The target is a protein-tyrosine-phosphatase from Lactobacillales.

Target sequence: MIVHPERNAHFREDPNHLLPFLDMGCLAQLTAPSYVGVFGKDIQKTAKTMVKHNLVQMAASDAHGVSKRTFYLKECYKQIGKDFGKEKVVQMKQVAKDLINGDEISYPVYEEVKKKKFGLF

Starting nanobody, numbered sequentially along the chain: QVQLQESGGGLVQAGGSLRLSCAASGSTDRIEAMGWYRQAPGKEREQVAGIDDEGFTIYADSVKGRFTISRDNDTVYLQMNSLKPEDTAVYYCAAVRRDSSDPYYRTLYWGQGTQVTVSS

Structure prediction before any mutation:
Amino acid sequence: MIVHPERNAHFREDPNHLLPFLDMGCLAQLTAPSYVGVFGKDIQKTAKTMVKHNLVQMAASDAHGVSKRTFYLKECYKQIGKDFGKEKVVQMKQVAKDLINGDEISYPVYEEVKKKKFGLF
Amino acid sequence: QVQLQESGGGLVQAGGSLRLSCAASGSTDRIEAMGWYRQAPGKEREQVAGIDDEGFTIYADSVKGRFTISRDNDTVYLQMNSLKPEDTAVYYCAAVRRDSSDPYYRTLYWGQGTQVTVSS
């Protein structure tokens, strides 16, 4: 399990660094506070890119205290639903449920983040 | 095609050490990651450690601080220290190679596995 890759310099520098590990069967877990902007705009942008390309398969709370934990996770999924649709939220919640239950995990095909190297990024 | 050959498995007493090696041969250009997995009887295969072509390493929590993955060209190593009976498993080498004609496609290769047995 790769946890909070959106906060790791290696994966923030290039999210495509996740692809070889995912192809080996690793899972990656987003931290909910990252998606809602708790750690700043740069980490939030990285989190949104990773969700968009299915480079993270689930979200989890890393907050202290029960009420903060529940709030960030709910808000994270609300924003993912707004950004990418309800179906993506259902898929990510199902992966988290399957992992907790020890069931076989099925998740969407992840894809490369395309880069344009012609000065037009 | 990539072929993976593991070596270094065996029987060791608890608290002991082993070093596993995995040599990749064949079409080894564009191997973007290599790693170690293990499967104990009656359990699912689990990740132990991985290393990418830039030297970034990942570890399972159960082996962190005891196991060290390293890579020298097309050979990956797993130094296993402070071994426990719970580490008893078949250890598999894995490699991921990016396709030369389709940069979005990667192929996963597995070794045949090597038995590690840790006795108390």
């Amino acid at each position: 399990m790769i946890v909070h890759p959106e906060r790791n310099a290696h994966f923030r520098e290039d999210p495509n660094h996740l692809l070889p590990f995912l192809d080996m069967g690793c899972l990656a877990q987003l931290t909910a506070p990252s998606y809602v902007g708790v750690f700043g705009k740069d980490i939030q942008k990285t989190a949104k890119t990773m969700v968009k390309h299915n480079l993270v398969q689930m979200a989890a709370s890393d907050a202290h205290g029960v009420s903060k934990r529940t709030f960030y996770l709910k808000e994270c999924y609300k924003q993912i639903g707004k950004d990418f649709g309800k179906e993506k939220v259902v898929q990510m919640k199902q992966v988290a449920k399957d992992l907790i239950n020890g069931d076989e995990i099925s998740y969407p095909v992840y894809e490369e983040v395309k880069k344009k190297k012609f000065g037009l990024f | 095609q990539v072929q993976l050959q593991e070596s270094g498995g065996g029987l060791v007493q608890a608290g002991g050490s082993l070093r596993l090696s995995c040599a990749a041969s064949g079409s080894t250009d564009r191997i973007e990651a290599m790693g170690w997995y293990r499967q104990a009887p009656g359990k699912e295969r689990e990740q132990v450690a991985g290393i990418d072509d830039e030297g970034f390493t990942i570890y399972a929590d159960s082996v962190k601080g005891r196991f060290t993955i390293s890579r020298d060209n097309d050979t990956v190593y797993l130094q296993m220290n402070s071994l426990k009976p719970e580490d008893t498993a078949v250890y598999y080498c894995a490699a991921v190679r990016r396709d030369s004609s389709d940069p979005y496609y990667r192929t996963l290769y597995w070794g045949q596995g090597t038995q590690v047995t840790v006795s108390s």

All structures and binding changes described here are computational predictions, and none has been checked by experiment.

## Round 1: D52F

In the binder's CDR2, D52 hydrogen-bonds to the target's H10 and packs against its F21. What happens when D52F replaces this small acid with an aromatic ring?

Result: The substitution is computed to be strongly unfavorable, and the starting design remains the parent. The variant cannot be placed on the target with confidence. Phenylalanine cannot make the hydrogen bond, and its bulk may also crowd the site.

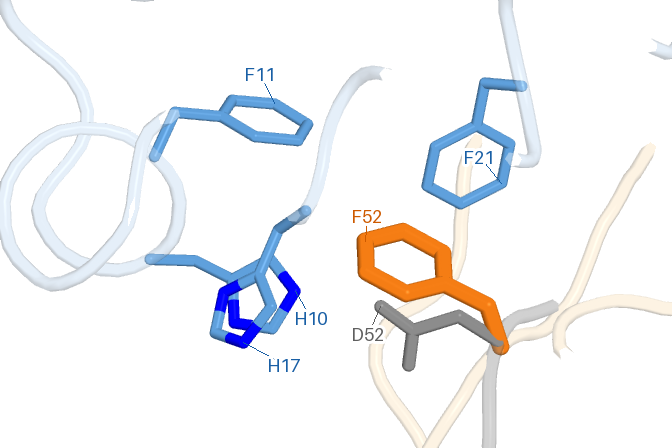
D52F, laid onto the parent's pose, is shown near target H10, F11, H17 and F21, with the old side chain gray, the new one orange and target residues blue. In every panel, a dashed line is a polar contact in that particular model; the description keeps to bonds found in a majority of the models.

## Round 2: R106K

R106, in the binder's CDR3, lies against target L19 and D23 and forms a salt bridge with D23. How does R106K, which exchanges one positive side chain for another, compare?

Result: Predicted binding is essentially unchanged, so the parent keeps R106. Lysine retains the salt bridge but loses the L19 contact, and the binder's E32 now lies near the similarly charged target D23. The preserved charge pair probably matters more than these differences.

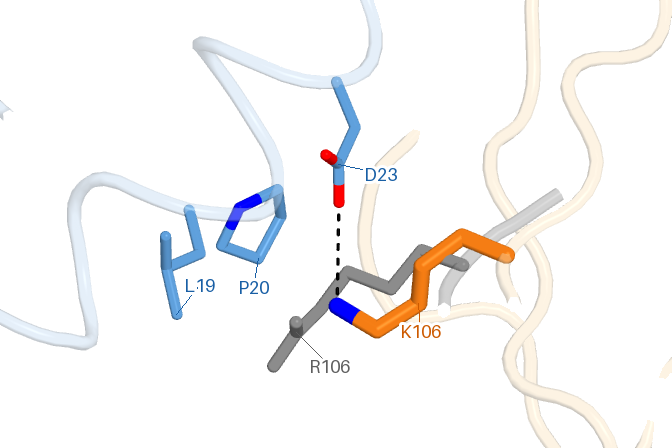
R106K is shown with target L19, P20 and D23.

## Round 3: E54Y

The binder's E54, in CDR2, touches target H10 and H17 and hydrogen-bonds to H17. What does E54Y do to predicted binding?

Result: It brings a predicted gain, and the variant becomes the parent. Y54 still packs against both histidines, although the hydrogen bond is gone. A broad aromatic face may suit these rings better than a flexible acid, which is costly to pull away from water.

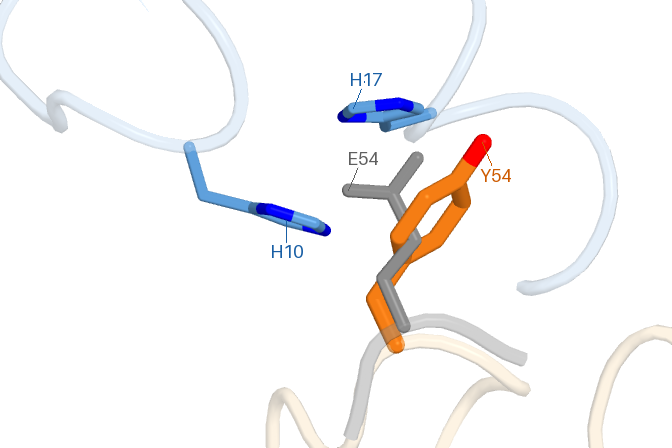
E54Y is shown beside target H10 and H17.

## Round 4: Y104S

Y104, in the binder's CDR3, rests against E112 in a target loop. How does the design fare when Y104S swaps the ring for a small polar side chain?

Result: The change is computed to be favorable, and S104 joins Y54 in the parent. Serine only grazes E112, so the contacts do not explain the gain. One possibility is that the bulky ring constrains CDR3 more than its packing is worth.

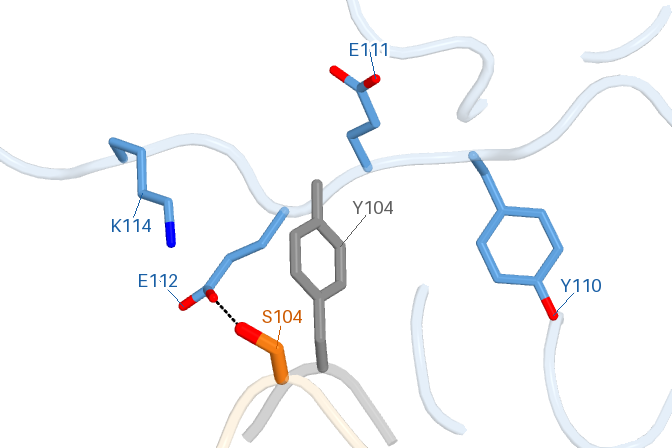
Y104S is shown with target Y110, E111, E112 and K114.

## Round 5: F56S

The binder's F56, in CDR2, packs against target N8, H10, F11 and F21. What follows when F56S puts serine here?

Result: A large predicted loss follows, and F56 stays. No reliable bound arrangement emerges. Serine is probably too small and polar to cover this largely aromatic patch.

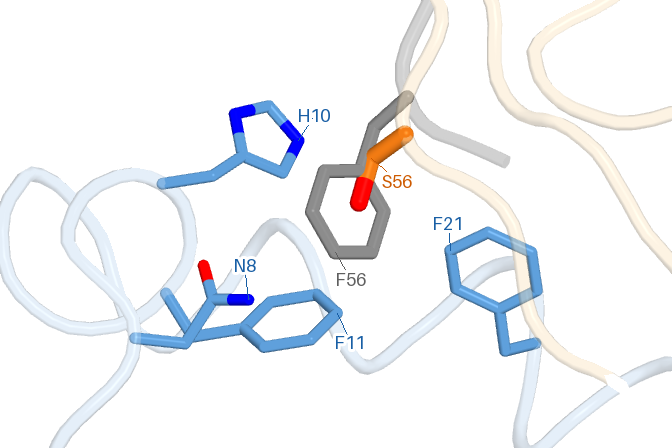
F56S is shown with target N8, H10, F11 and F21.

## Round 6: E32D

In the binder's CDR1, E32 leans on P20 in a target helix. E32D keeps the negative charge on a shorter side chain. Does that alter predicted binding?

Result: The substitution is computed to be neutral and is not kept. D32 still touches P20, and the binder's V96 now reaches that proline too. Neither acid can pair its charge with proline, which may be why their lengths make little difference.

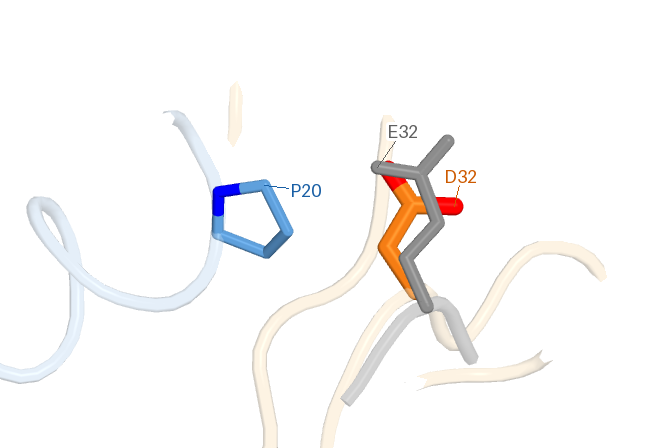
E32D is shown next to target P20.

## Round 7: Y54G

The parent's Y54 lies against target H10 and H17. What is the effect of Y54G, which removes this CDR2 side chain altogether?

Result: The model predicts a loss, so Y54 is retained. G54 makes no stable contact with the target, and a new contact between binder V96 and target P20 does not compensate. The tyrosine's packing against the histidines therefore appears useful.

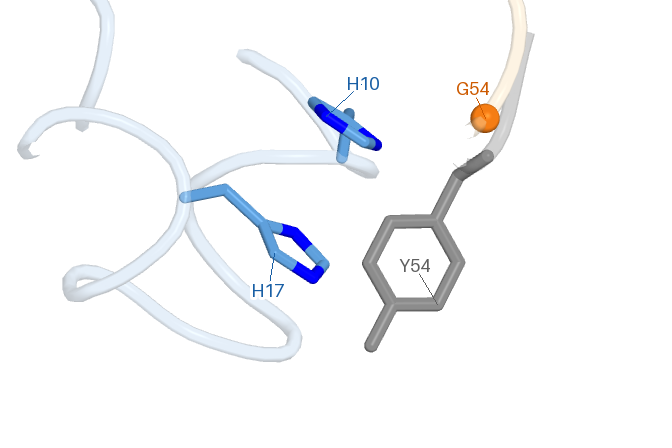
Y54G is shown with target H10 and H17.

## Round 8: L108Y

L108, in the binder's CDR3, packs against target M24. How is L108Y, with its larger ring and polar hydroxyl, received beside this methionine?

Result: Tyrosine is computed to be strongly unfavorable, and the parent is unchanged. The prediction yields no trustworthy complex. Leucine is a good nonpolar partner for methionine, and the longer, stiffer tyrosine may not fit the same space.

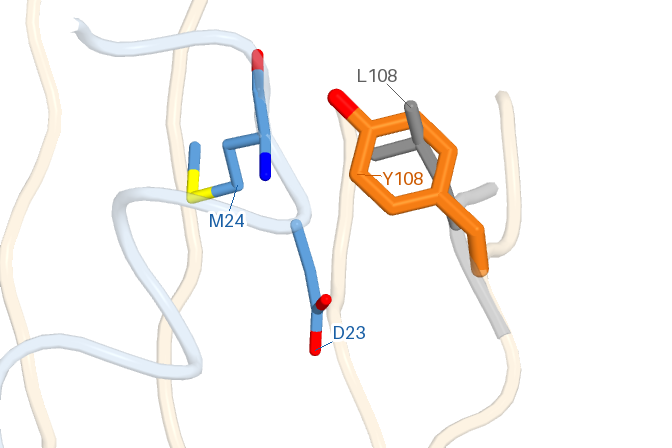
L108Y is shown near target D23 and M24.

## Round 9: A33M

The methyl group of binder A33, in CDR1, touches target P20. What happens when A33M extends it into a long, flexible, nonpolar side chain?

Result: The predicted loss is large, and A33 stays. How the variant would sit on the target is uncertain. Methionine is chemically compatible with proline, so a shortage of room is the likelier problem.

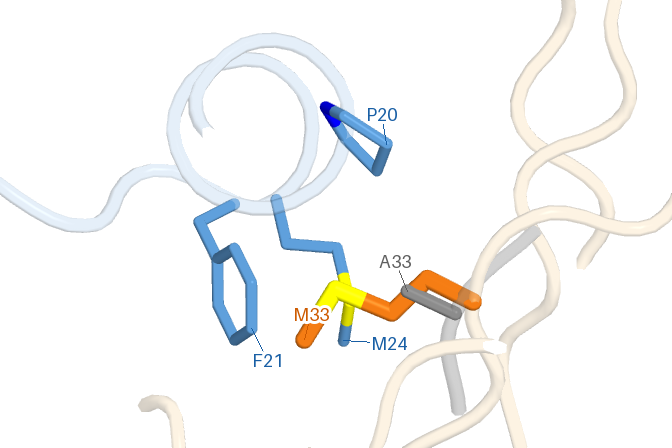
A33M is shown with target P20, F21 and M24.

## Round 10: F56V

The parent's F56 contacts target N8, H10, F11 and F21. F56V keeps this CDR2 position hydrophobic but makes it smaller and branched. How does it compare?

Result: Valine is computed to be highly unfavorable and is set aside. As with serine, no dependable binding geometry is found. Hydrophobicity alone seems insufficient, and the patch probably needs the reach and flat face of the ring.

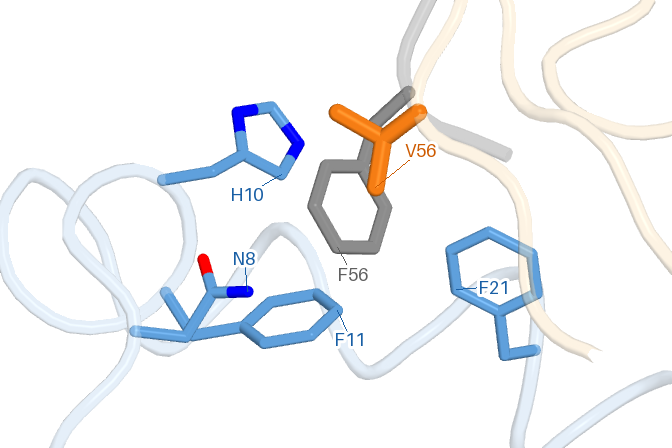
F56V is shown with target N8, H10, F11 and F21.

## Round 11: A33F

Binder A33 sits against target P20. What does A33F do by placing a rigid aromatic ring at this CDR1 position?

Result: It causes a large predicted loss, leaving the parent as it is. F33 touches target P20, F21 and M24, and binder W110 picks up a contact with M24. However, binder F56 loses touch with target N8, and the salt bridge from binder R106 to target D23 breaks. Together with A33M, this suggests that bulk here disturbs the surrounding fit, even when it adds local contacts.

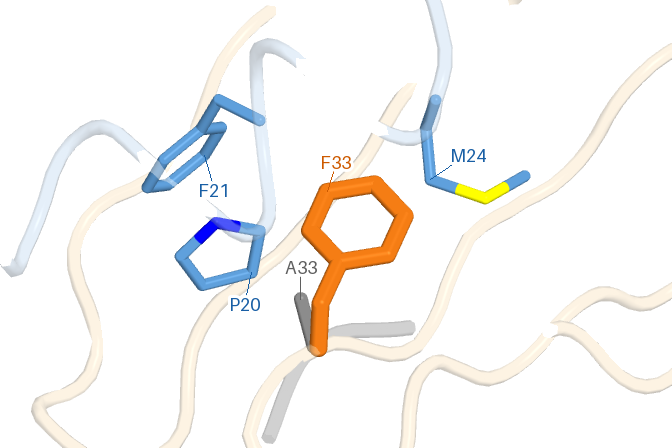
A33F is shown with target P20, F21 and M24.

## Round 12: D52A

The parent's D52 hydrogen-bonds to target H10 and touches target F21. What is the outcome when D52A trims this CDR2 residue to a methyl group?

Result: A large loss is predicted, and D52 is retained. A52 has no lasting target contact, and the binder shifts, separating its A33 from target P20 and its F56 from target N8 and H10. Since both a larger and a smaller nonpolar residue fare badly, the aspartate's hydrogen bond probably helps hold the binder in position.

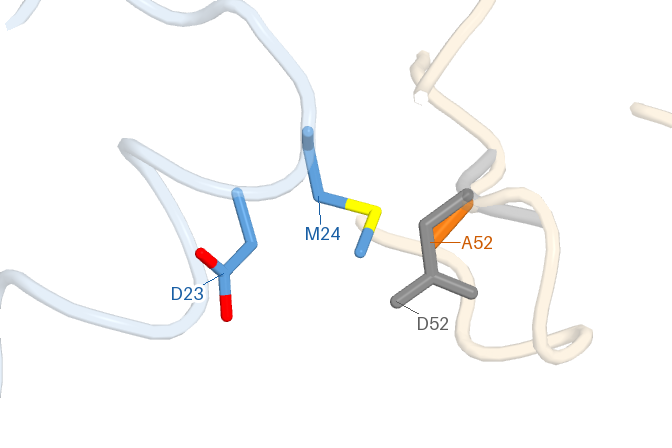
D52A is shown with the old binder laid onto the new pose and target D23 and M24 drawn.

## Round 13: Y54I

Binder Y54 packs against target H10 and H17. How does Y54I, which puts a branched aliphatic side chain at this CDR2 position, perform?

Result: Isoleucine is computed to be strongly unfavorable, so tyrosine stays. I54 touches H10 but not H17, and binder R106 loses its salt bridge to target D23. Reaching both histidines seems to matter, as glutamate and tyrosine both do so. The larger loss than with glycine may reflect a branched side chain unsettling the wider fit.

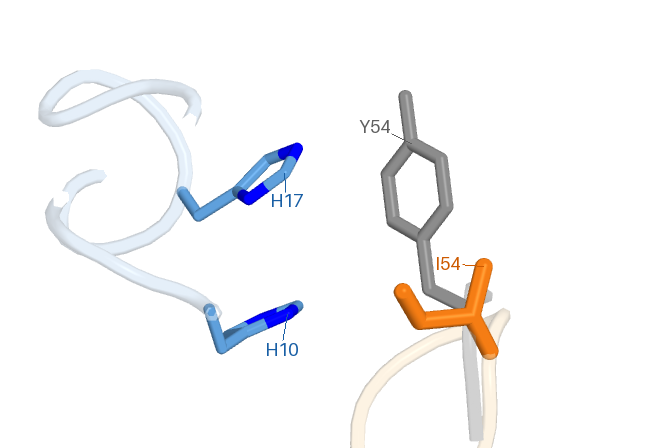
Y54I is shown with target H10 and H17.

## Round 14: R106F

The binder's R106 packs against target L19 and D23 and pairs its charge with D23. What happens when R106F makes this CDR3 residue aromatic and uncharged?

Result: The outcome is a large predicted loss, and R106 remains. The model settles on no convincing complex. Phenylalanine could in principle pack against leucine, but it offers the aspartate no partner. Since lysine is tolerated, positive charge is probably the key feature.

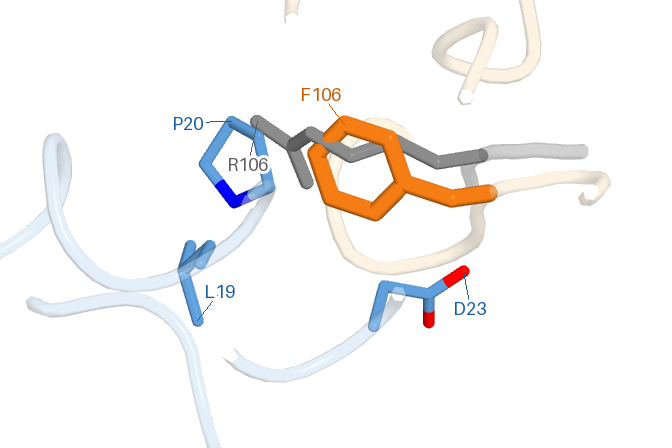
R106F is shown with target L19, P20 and D23.

## Round 15: E32I

The parent's E32, in CDR1, touches target P20. What does E32I, exchanging the acid for a branched hydrophobic residue, do to predicted binding?

Result: The substitution is computed to be favorable and is carried forward. I32 packs against P20, as does binder V96. That V96 contact also appears with E32D and Y54G, so it is unlikely to explain the gain alone. More plausibly, isoleucine suits the nonpolar proline ring better than either acid and removes a negative charge from the neighborhood of target D23.

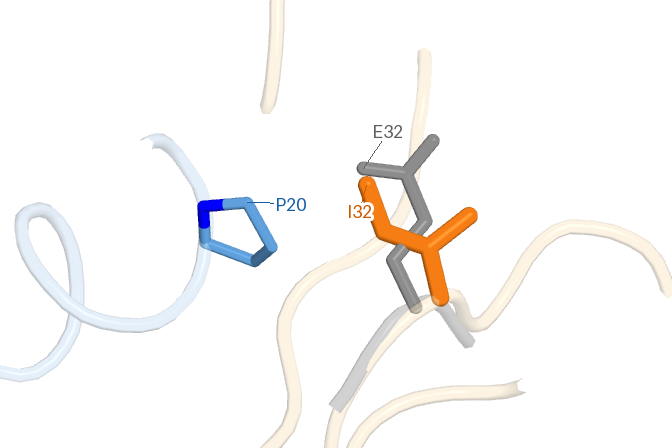
E32I is shown next to target P20.

## The final design

The best design carries E32I, E54Y and Y104S. It shows a large predicted gain over the starting nanobody, and its interface is modelled with confidence.

Final sequence: QVQLQESGGGLVQAGGSLRLSCAASGSTDRIIAMGWYRQAPGKEREQVAGIDDYGFTIYADSVKGRFTISRDNDTVYLQMNSLKPEDTAVYYCAAVRRDSSDPSYRTLYWGQGTQVTVSS

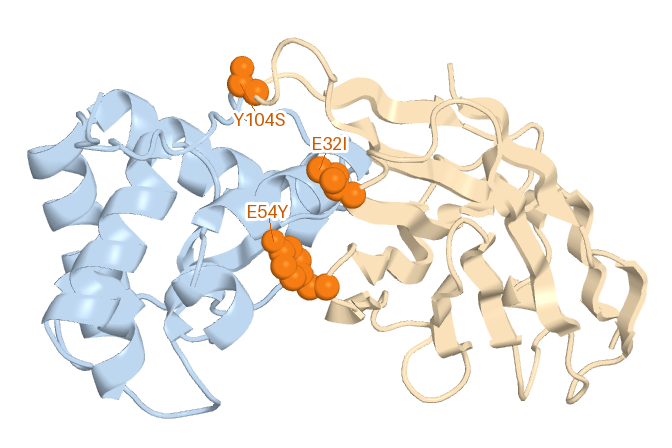
The whole final complex is shown with the target pale blue, the binder pale orange and the side chains that differ from the start as orange spheres.

## What this target wants

The predictions favor a binder whose CDR2 covers the target's histidines and phenylalanines. That means aspartate at binder position 52 to hydrogen-bond with target H10, tyrosine at 54 against target H10 and H17, and phenylalanine at 56 across target N8, H10, F11 and F21.

Along the target's helical stretch from L19 to M24, they favor a hydrophobic binder residue at 32 and a small one at 33, both against P20. Binder position 106 needs a positive charge, arginine or lysine, for target D23, and leucine at 108 suits target M24. At binder position 104, serine is preferred to tyrosine. The binder's Y37, which hydrogen-bonds to the backbone of target M24, and its nonpolar I58 and V96 complete the interface but are not varied here.

The changes to avoid, by these predictions, are adding bulk at binder positions 33 or 108, replacing the rings at 54 or 56 with smaller side chains, and giving up the polar interactions at 52 or 106.